# Mutations in an antibody Fv designed against a Rieske protein

The target is the Rieske (2Fe-2S) protein from Desulfuromonadia.

Target sequence: MEKHPQTRRTFITTLAMLLASGGVLVRYLLPRTSRERRVLVRADITDIPVNGALVFKTERVALMRTENRFSALSLVCTHLGCTVNVTENSLACPCHGSIFDRQGAVIKGPAGRALSRLEWTEQDGIITVYRS

Starting Fv, numbered sequentially along each chain: VH: EVQLQESGPSLVKPSQTLSLTCSVTGDSITSDSWSWIRKFPGNKLEYMGYIDPDGKTYYHPSLKSRISITRDTSKNQYYLQLNSVTTEDTATYYCARIEPGYWGQGTSVTVSS VL: DIVLTQSPATLSVTPGDSVSLSCRASQSIDDFLHWYQQKSHESPRLLIKYASTLASGIPSRFSGSGSGTDFTLSINSVETEDFGMYFCQQVYELPFTFGGGTKLEIK

The predicted pose of the binder on its target:
Amino acid sequence: MEKHPQTRRTFITTLAMLLASGGVLVRYLLPRTSRERRVLVRADITDIPVNGALVFKTERVALMRTENRFSALSLVCTHLGCTVNVTENSLACPCHGSIFDRQGAVIKGPAGRALSRLEWTEQDGIITVYRS
Amino acid sequence: EVQLQESGPSLVKPSQTLSLTCSVTGDSITSDSWSWIRKFPGNKLEYMGYIDPDGKTYYHPSLKSRISITRDTSKNQYYLQLNSVTTEDTATYYCARIEPGYWGQGTSVTVSS
Amino acid sequence: DIVLTQSPATLSVTPGDSVSLSCRASQSIDDFLHWYQQKSHESPRLLIKYASTLASGIPSRFSGSGSGTDFTLSINSVETEDFGMYFCQQVYELPFTFGGGTKLEIK
């Protein structure tokens, strides 16, 4: 009267369920190890001019505003990395004369690629911009 | 309101130069960049290049050896020249402002003996 | 060059149907994508700019979504004037490129 095959199956099944349950618990209990987003700048929404921009020259970031829509642009020129200046209707690189539209697309070279968009969030009237 | 209108020949012989004019009204051509775009039979679109406010140009690398985009600011016109055309240059040619949404009506050009 | 692949090549629908047109980029282009409509014997008409912004004068039944490599143009309740060709264009990197188009046709 030997239940060796059934006892082995029960042991293996029980072990598998414990490992699966442990895996699920670890997944839920372990802190997420995704890269923490580095904050570049924070700004009060009220400081961002309507249909204008708030510029952070040191961080090389512009917060663009069209009515109540916002975007964050890197001011690093995609040609050779000079700091782009925000003008009334565009963004202009002073080094070699590249121009980008308010969304960051190239409208005049020598730059050939759009300005980088930066991730941002809004909470309680504060916009936080992150390095990607 | 900005409007663009292409003009030029509808038939060009192989090995000749295709020359087109874009007449712009409603804005100065020195205030933006202005493009040429073409659509081949079979609905394939190709961005050919642009001329910028300073008169400098960008050309698609595949066309660089034979394309020229120029302008006359006193007439508010800009131009396309495409040298040494072949039947593969048969297309509808559009002028367009680099800002999206501003296109001419297009002009059909056939390259044939 | 950045390749844009549009699918399906042809989409046959009845007025009143809702449809989705796909554009896939060969690399990430963020949201630097425009949608155009072109009817026979007309120039391209801008529908959507920057993936999701409705162009001025375009009916709200048109909408755009997506970012990175996968983009969708949606038409909610197709009307008879909507039949024609639809193109996507990337403006992320020169040379700017267009998709091969989707033909929206009746039936």

All structures and changes in binding described here are computed predictions, not experimental observations.

## VL p.Asp30Tyr and VL p.Phe96Tyr

The variant combining VL p.Asp30Tyr and p.Phe96Tyr ranks better than the starting design and becomes the reference. VL Asp30 only grazes target Arg117, whereas the tyrosine rests against it. VL Tyr96, with its added hydroxyl, turns a marginal contact with target Val106 into a hydrogen bond to that residue's backbone. Either mutation, or both, could account for the gain.

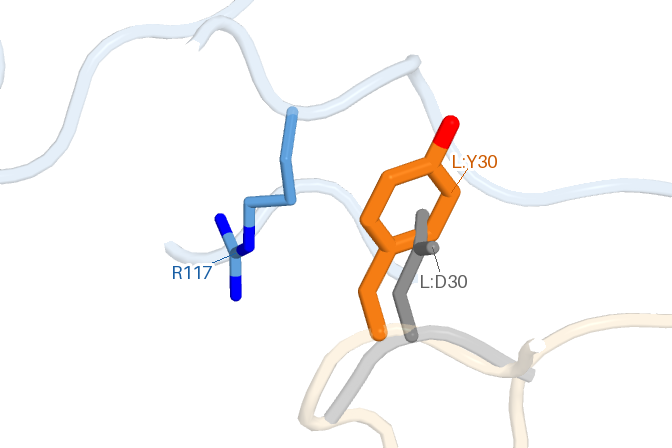
VL p.Asp30Tyr beside target Arg117, with the old side chain gray, the new one orange and target residues blue. The close-ups each come from a single predicted structure, whose polar contacts are dashed; the discussion ignores those that don't recur across predictions.

## VH p.Ser33Lys and VL p.Glu93Gln

With VH p.Ser33Lys and VL p.Glu93Gln, the design ranks far worse, and neither is kept. In the reference, VH Ser33 hydrogen-bonds to the backbone of target Ile107, and VL Glu93 lies against target Arg113. The variant cannot be placed reliably. Making the binder more positive near target Lys108 and Arg113 may be unfavorable.

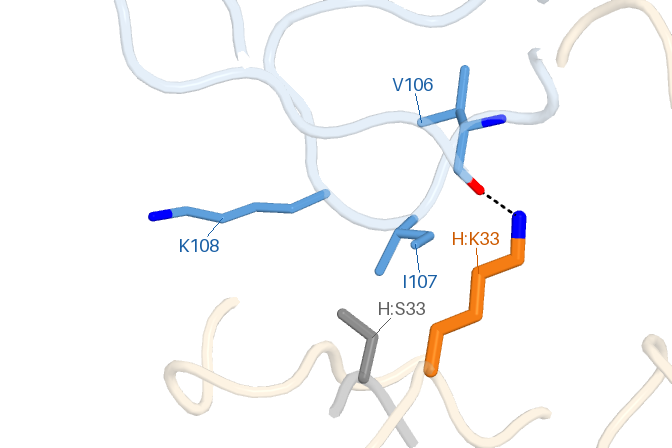
VH p.Ser33Lys with target Val106, Ile107 and Lys108.

## VH p.Ser33Arg and VL p.Phe32Asp

Pairing VH p.Ser33Arg with VL p.Phe32Asp ranks far worse, so the reference stands. The predicted binding mode is uncertain. A long cation again replaces the small serine, while a carboxylate replaces the ring covering target Gln103, Gly104, Ala105, Ala114 and Arg117. Crowding and lost packing are both plausible causes.

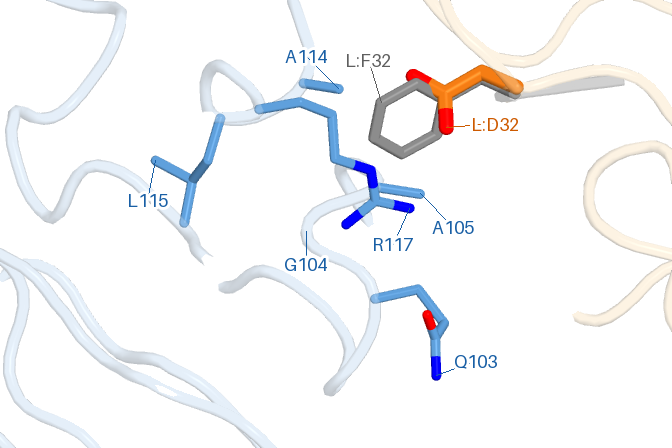
VL p.Phe32Asp, overlaid on the reference pose, with target Gln103 to Ala105, Ala114, Leu115 and Arg117.

## VH p.Tyr50Asp

VH p.Tyr50Asp ranks far worse and is discarded. The tyrosine hydrogen-bonds to the backbone of target Gly109. The variant yields no dependable complex, but aspartate is probably too short to reach that partner.

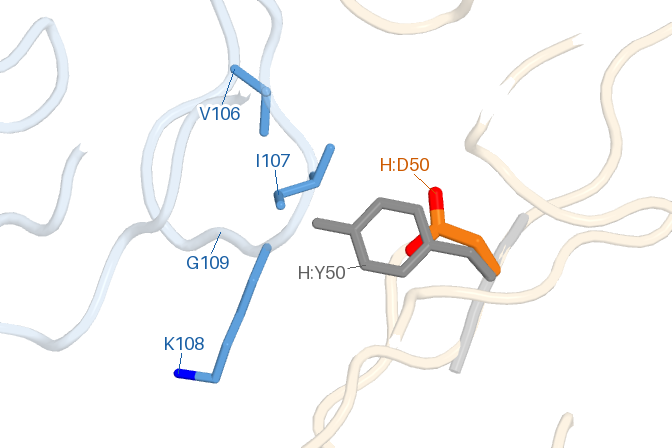
VH p.Tyr50Asp, overlaid on the reference pose, with target Val106 to Gly109.

## VL p.Tyr92Leu

The VL p.Tyr92Leu variant ranks far worse, leaving the reference unchanged. VL Tyr92 rests on target Arg113 and Ala114 and shares a main-chain hydrogen bond with the latter. Leucine could in principle keep that bond, so its branched shape may fit poorly, although the modelled complex is too uncertain to show this.

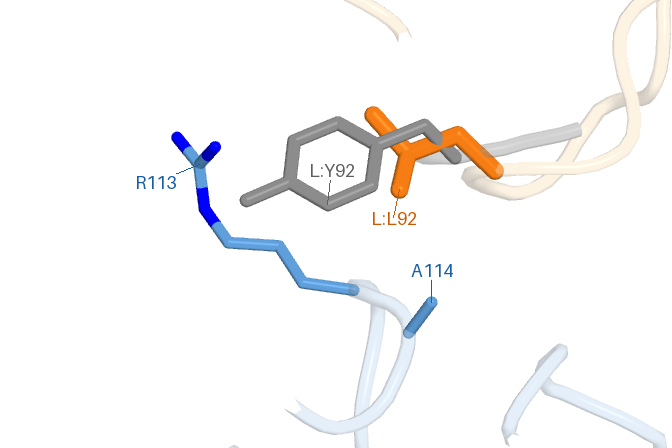
VL p.Tyr92Leu with target Arg113 and Ala114.

## VH p.Glu99Gly and VL p.Tyr92Met

Together, VH p.Glu99Gly and VL p.Tyr92Met rank better, and both enter the reference. VL Met92 keeps the packing against target Arg113 and the main-chain bond to Ala114, though it no longer packs against that alanine. VH residue 99 makes no persistent target contact in either form. Elsewhere, VL Tyr30 gains contact with target Ser116. These small shifts do not clearly explain the gain or assign it to either mutation.

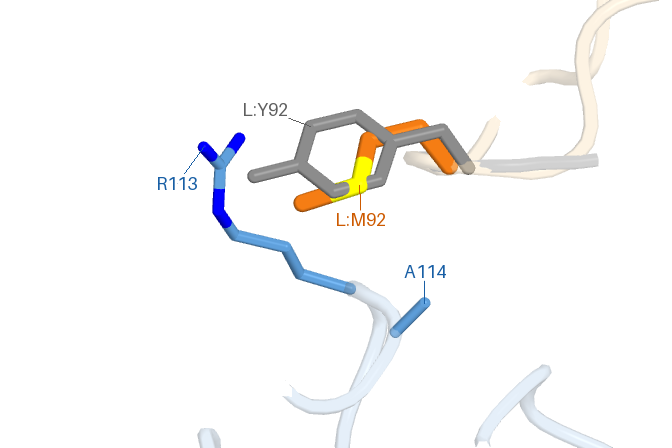
VL p.Tyr92Met with target Arg113 and Ala114.

## VH p.Pro53Phe and VL p.Tyr30Glu

Introducing VH p.Pro53Phe and VL p.Tyr30Glu makes the design rank far worse, and both are dropped. VH Pro53 touches target Lys108, and the phenylalanine additionally reaches target Ile99 and Ile107. VL Glu30, however, only brushes target Leu115 and Arg117, giving up the tyrosine's packing against Ser116 and Arg117. That loss may dominate, though the phenylalanine could carry its own cost.

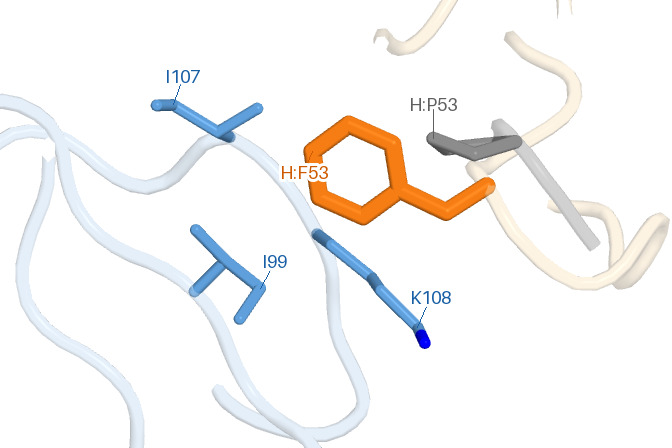
VH p.Pro53Phe with target Ile99, Ile107 and Lys108.

## VL p.Tyr50Ser and VL p.Thr53Gln

The combination of VL p.Tyr50Ser and p.Thr53Gln ranks far worse and is not retained. In the reference, VL Tyr50 hydrogen-bonds to target Asp101 and lies across Gln103 and Ala105, while VL Thr53 hydrogen-bonds to target Arg69. No trustworthy arrangement emerges for the variant. Serine presumably lacks the ring's reach and surface, but the glutamine may also contribute.

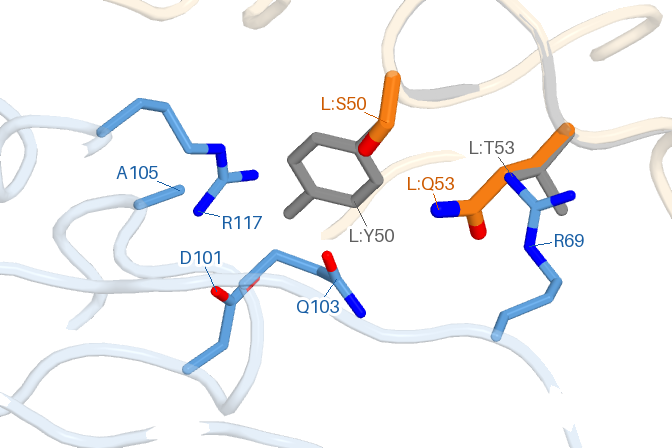
VL p.Tyr50Ser and p.Thr53Gln, overlaid on the reference pose, with target Arg69, Asp101, Gln103, Ala105 and Arg117.

## VL p.Tyr30Asp and VL p.Glu93Gln

VL p.Tyr30Asp with p.Glu93Gln ranks worse, so the reference holds. The restored aspartate contacts target Arg117 but not Ser116. VL Glu93 forms a salt bridge with target Arg113 in this reference, whereas neutral glutamine only skims Gly112 and Arg113. Either loss could matter.

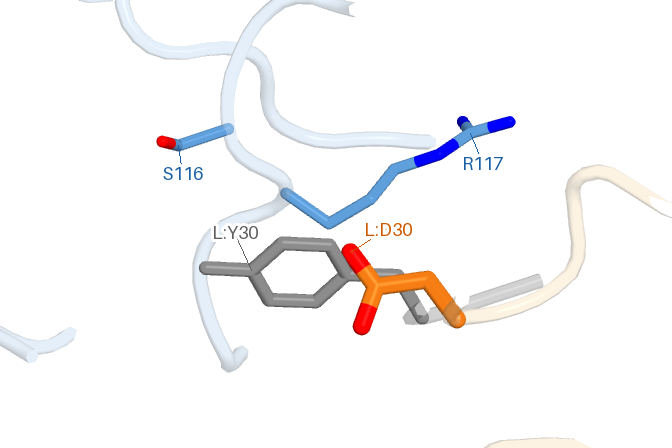
VL p.Tyr30Asp with target Ser116 and Arg117.

## VL p.Phe32Tyr

With VL p.Phe32Tyr, the design ranks better and becomes the reference. The ring still covers target Gly104, Ala105, Ala114 and Arg117, and now packs against Leu115 in place of Gln103. The tyrosine also hydrogen-bonds to the backbones of target Gln103 and Leu115. The benefit likely comes from the hydroxyl satisfying polar main-chain groups beside an already well-seated ring.

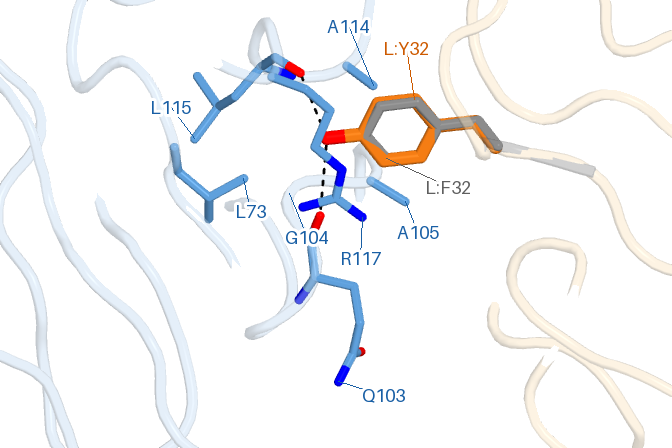
VL p.Phe32Tyr with target Leu73, Gln103 to Ala105, Ala114, Leu115 and Arg117.

## VL p.Tyr30Glu

On its own, VL p.Tyr30Glu ranks far worse and is rejected. Glutamate still lies against target Ser116 and Arg117, exchanging a hydrogen bond to Ser116 for one to the Arg117 backbone. VL Asp31 gains packing against target Arg117, and VL Glu93 trades packing for a salt bridge with target Arg113. These contacts do not explain so large a drop. A broad ring may suit the site better than a carboxylate that is costly to strip of water.

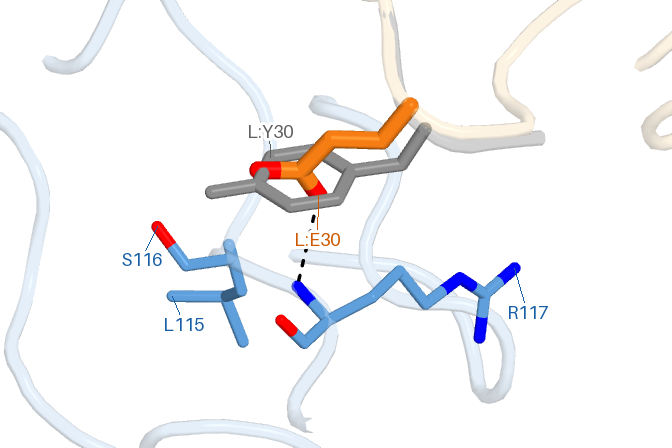
VL p.Tyr30Glu with target Leu115, Ser116 and Arg117.

## VH p.Tyr50Gln and VL p.Leu94Tyr

The variant carrying VH p.Tyr50Gln and VL p.Leu94Tyr ranks far worse and is set aside. VH Gln50 loses the bond to the target Gly109 backbone and finds no lasting replacement, while VH Ile98 loses its packing against target Ile107. VL Tyr94 keeps the leucine's packing and main-chain bond with target Gly112, so the visible losses lie in VH.

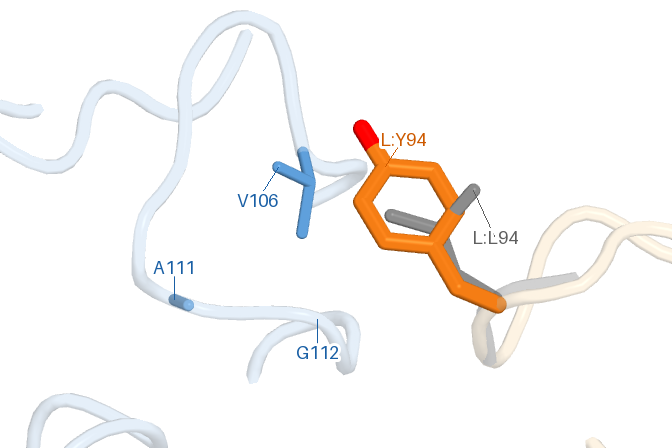
VL p.Leu94Tyr with target Val106, Ala111 and Gly112.

## VL p.Leu94Tyr

VL p.Leu94Tyr alone ranks worse, and leucine stays. The interactions with target Gly112 persist, and VH Tyr58 gains packing against target Gly109 and Pro110, so the contacts leave the decline unexplained. The milder penalty suggests that VH p.Tyr50Gln adds a cost of its own in the preceding variant.

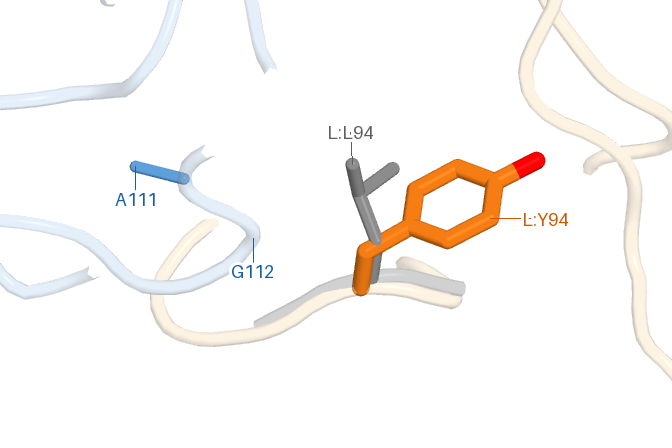
VL p.Leu94Tyr with target Ala111 and Gly112.

## VH p.Asp54Glu

VH p.Asp54Glu ranks about level with the reference and is not adopted. Both acids lie against target Lys108 and form a salt bridge with it, suggesting that this flexible partner accommodates an extra methylene.

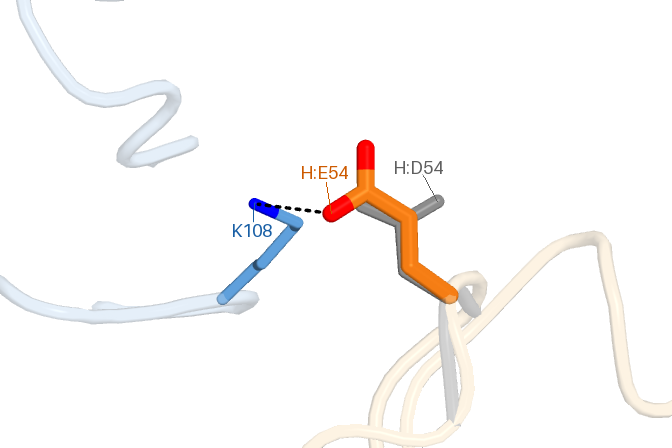
VH p.Asp54Glu with target Lys108.

## Final design and interface preferences

The best design carries VH p.Glu99Gly and VL p.Asp30Tyr, p.Phe32Tyr, p.Tyr92Met and p.Phe96Tyr. It ranks far better than the starting Fv, and its interface is predicted with confidence.

Final sequence: VH: EVQLQESGPSLVKPSQTLSLTCSVTGDSITSDSWSWIRKFPGNKLEYMGYIDPDGKTYYHPSLKSRISITRDTSKNQYYLQLNSVTTEDTATYYCARIGPGYWGQGTSVTVSS VL: DIVLTQSPATLSVTPGDSVSLSCRASQSIYDYLHWYQQKSHESPRLLIKYASTLASGIPSRFSGSGSGTDFTLSINSVETEDFGMYFCQQVMELPYTFGGGTKLEIK

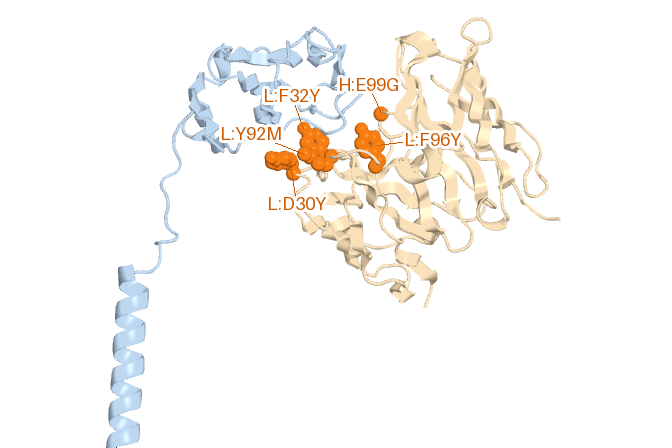
The final complex, with the target pale blue, the binder pale orange and side chains that differ from the start as orange spheres.

The predictions favor tyrosines that pack against and hydrogen-bond to the target loop residues from Asp101 to Arg117. The best-supported are VL Tyr32, bridging the backbones of target Gln103 and Leu115, VL Tyr30 against target Ser116 and Arg117, and VH Tyr50, bonded to target Gly109. Support for VL Tyr50, VL Tyr96 and a small polar residue at VH 33 comes only from paired mutations.

The favored design also places acids at VH 54, VL 93 and VL 31, facing target Lys108, Arg113 and Arg117 respectively, and either acid serves at VH 54. VL Met92 and Leu94 bond through their main chains, yet their side chains matter: leucine at VL 92 and tyrosine at VL 94 both rank worse.

The predictions disfavor trading interface rings for acidic or smaller polar residues, even beside an arginine, and probably disfavor long cations at VH 33. Extra contacts alone do not ensure better predicted binding.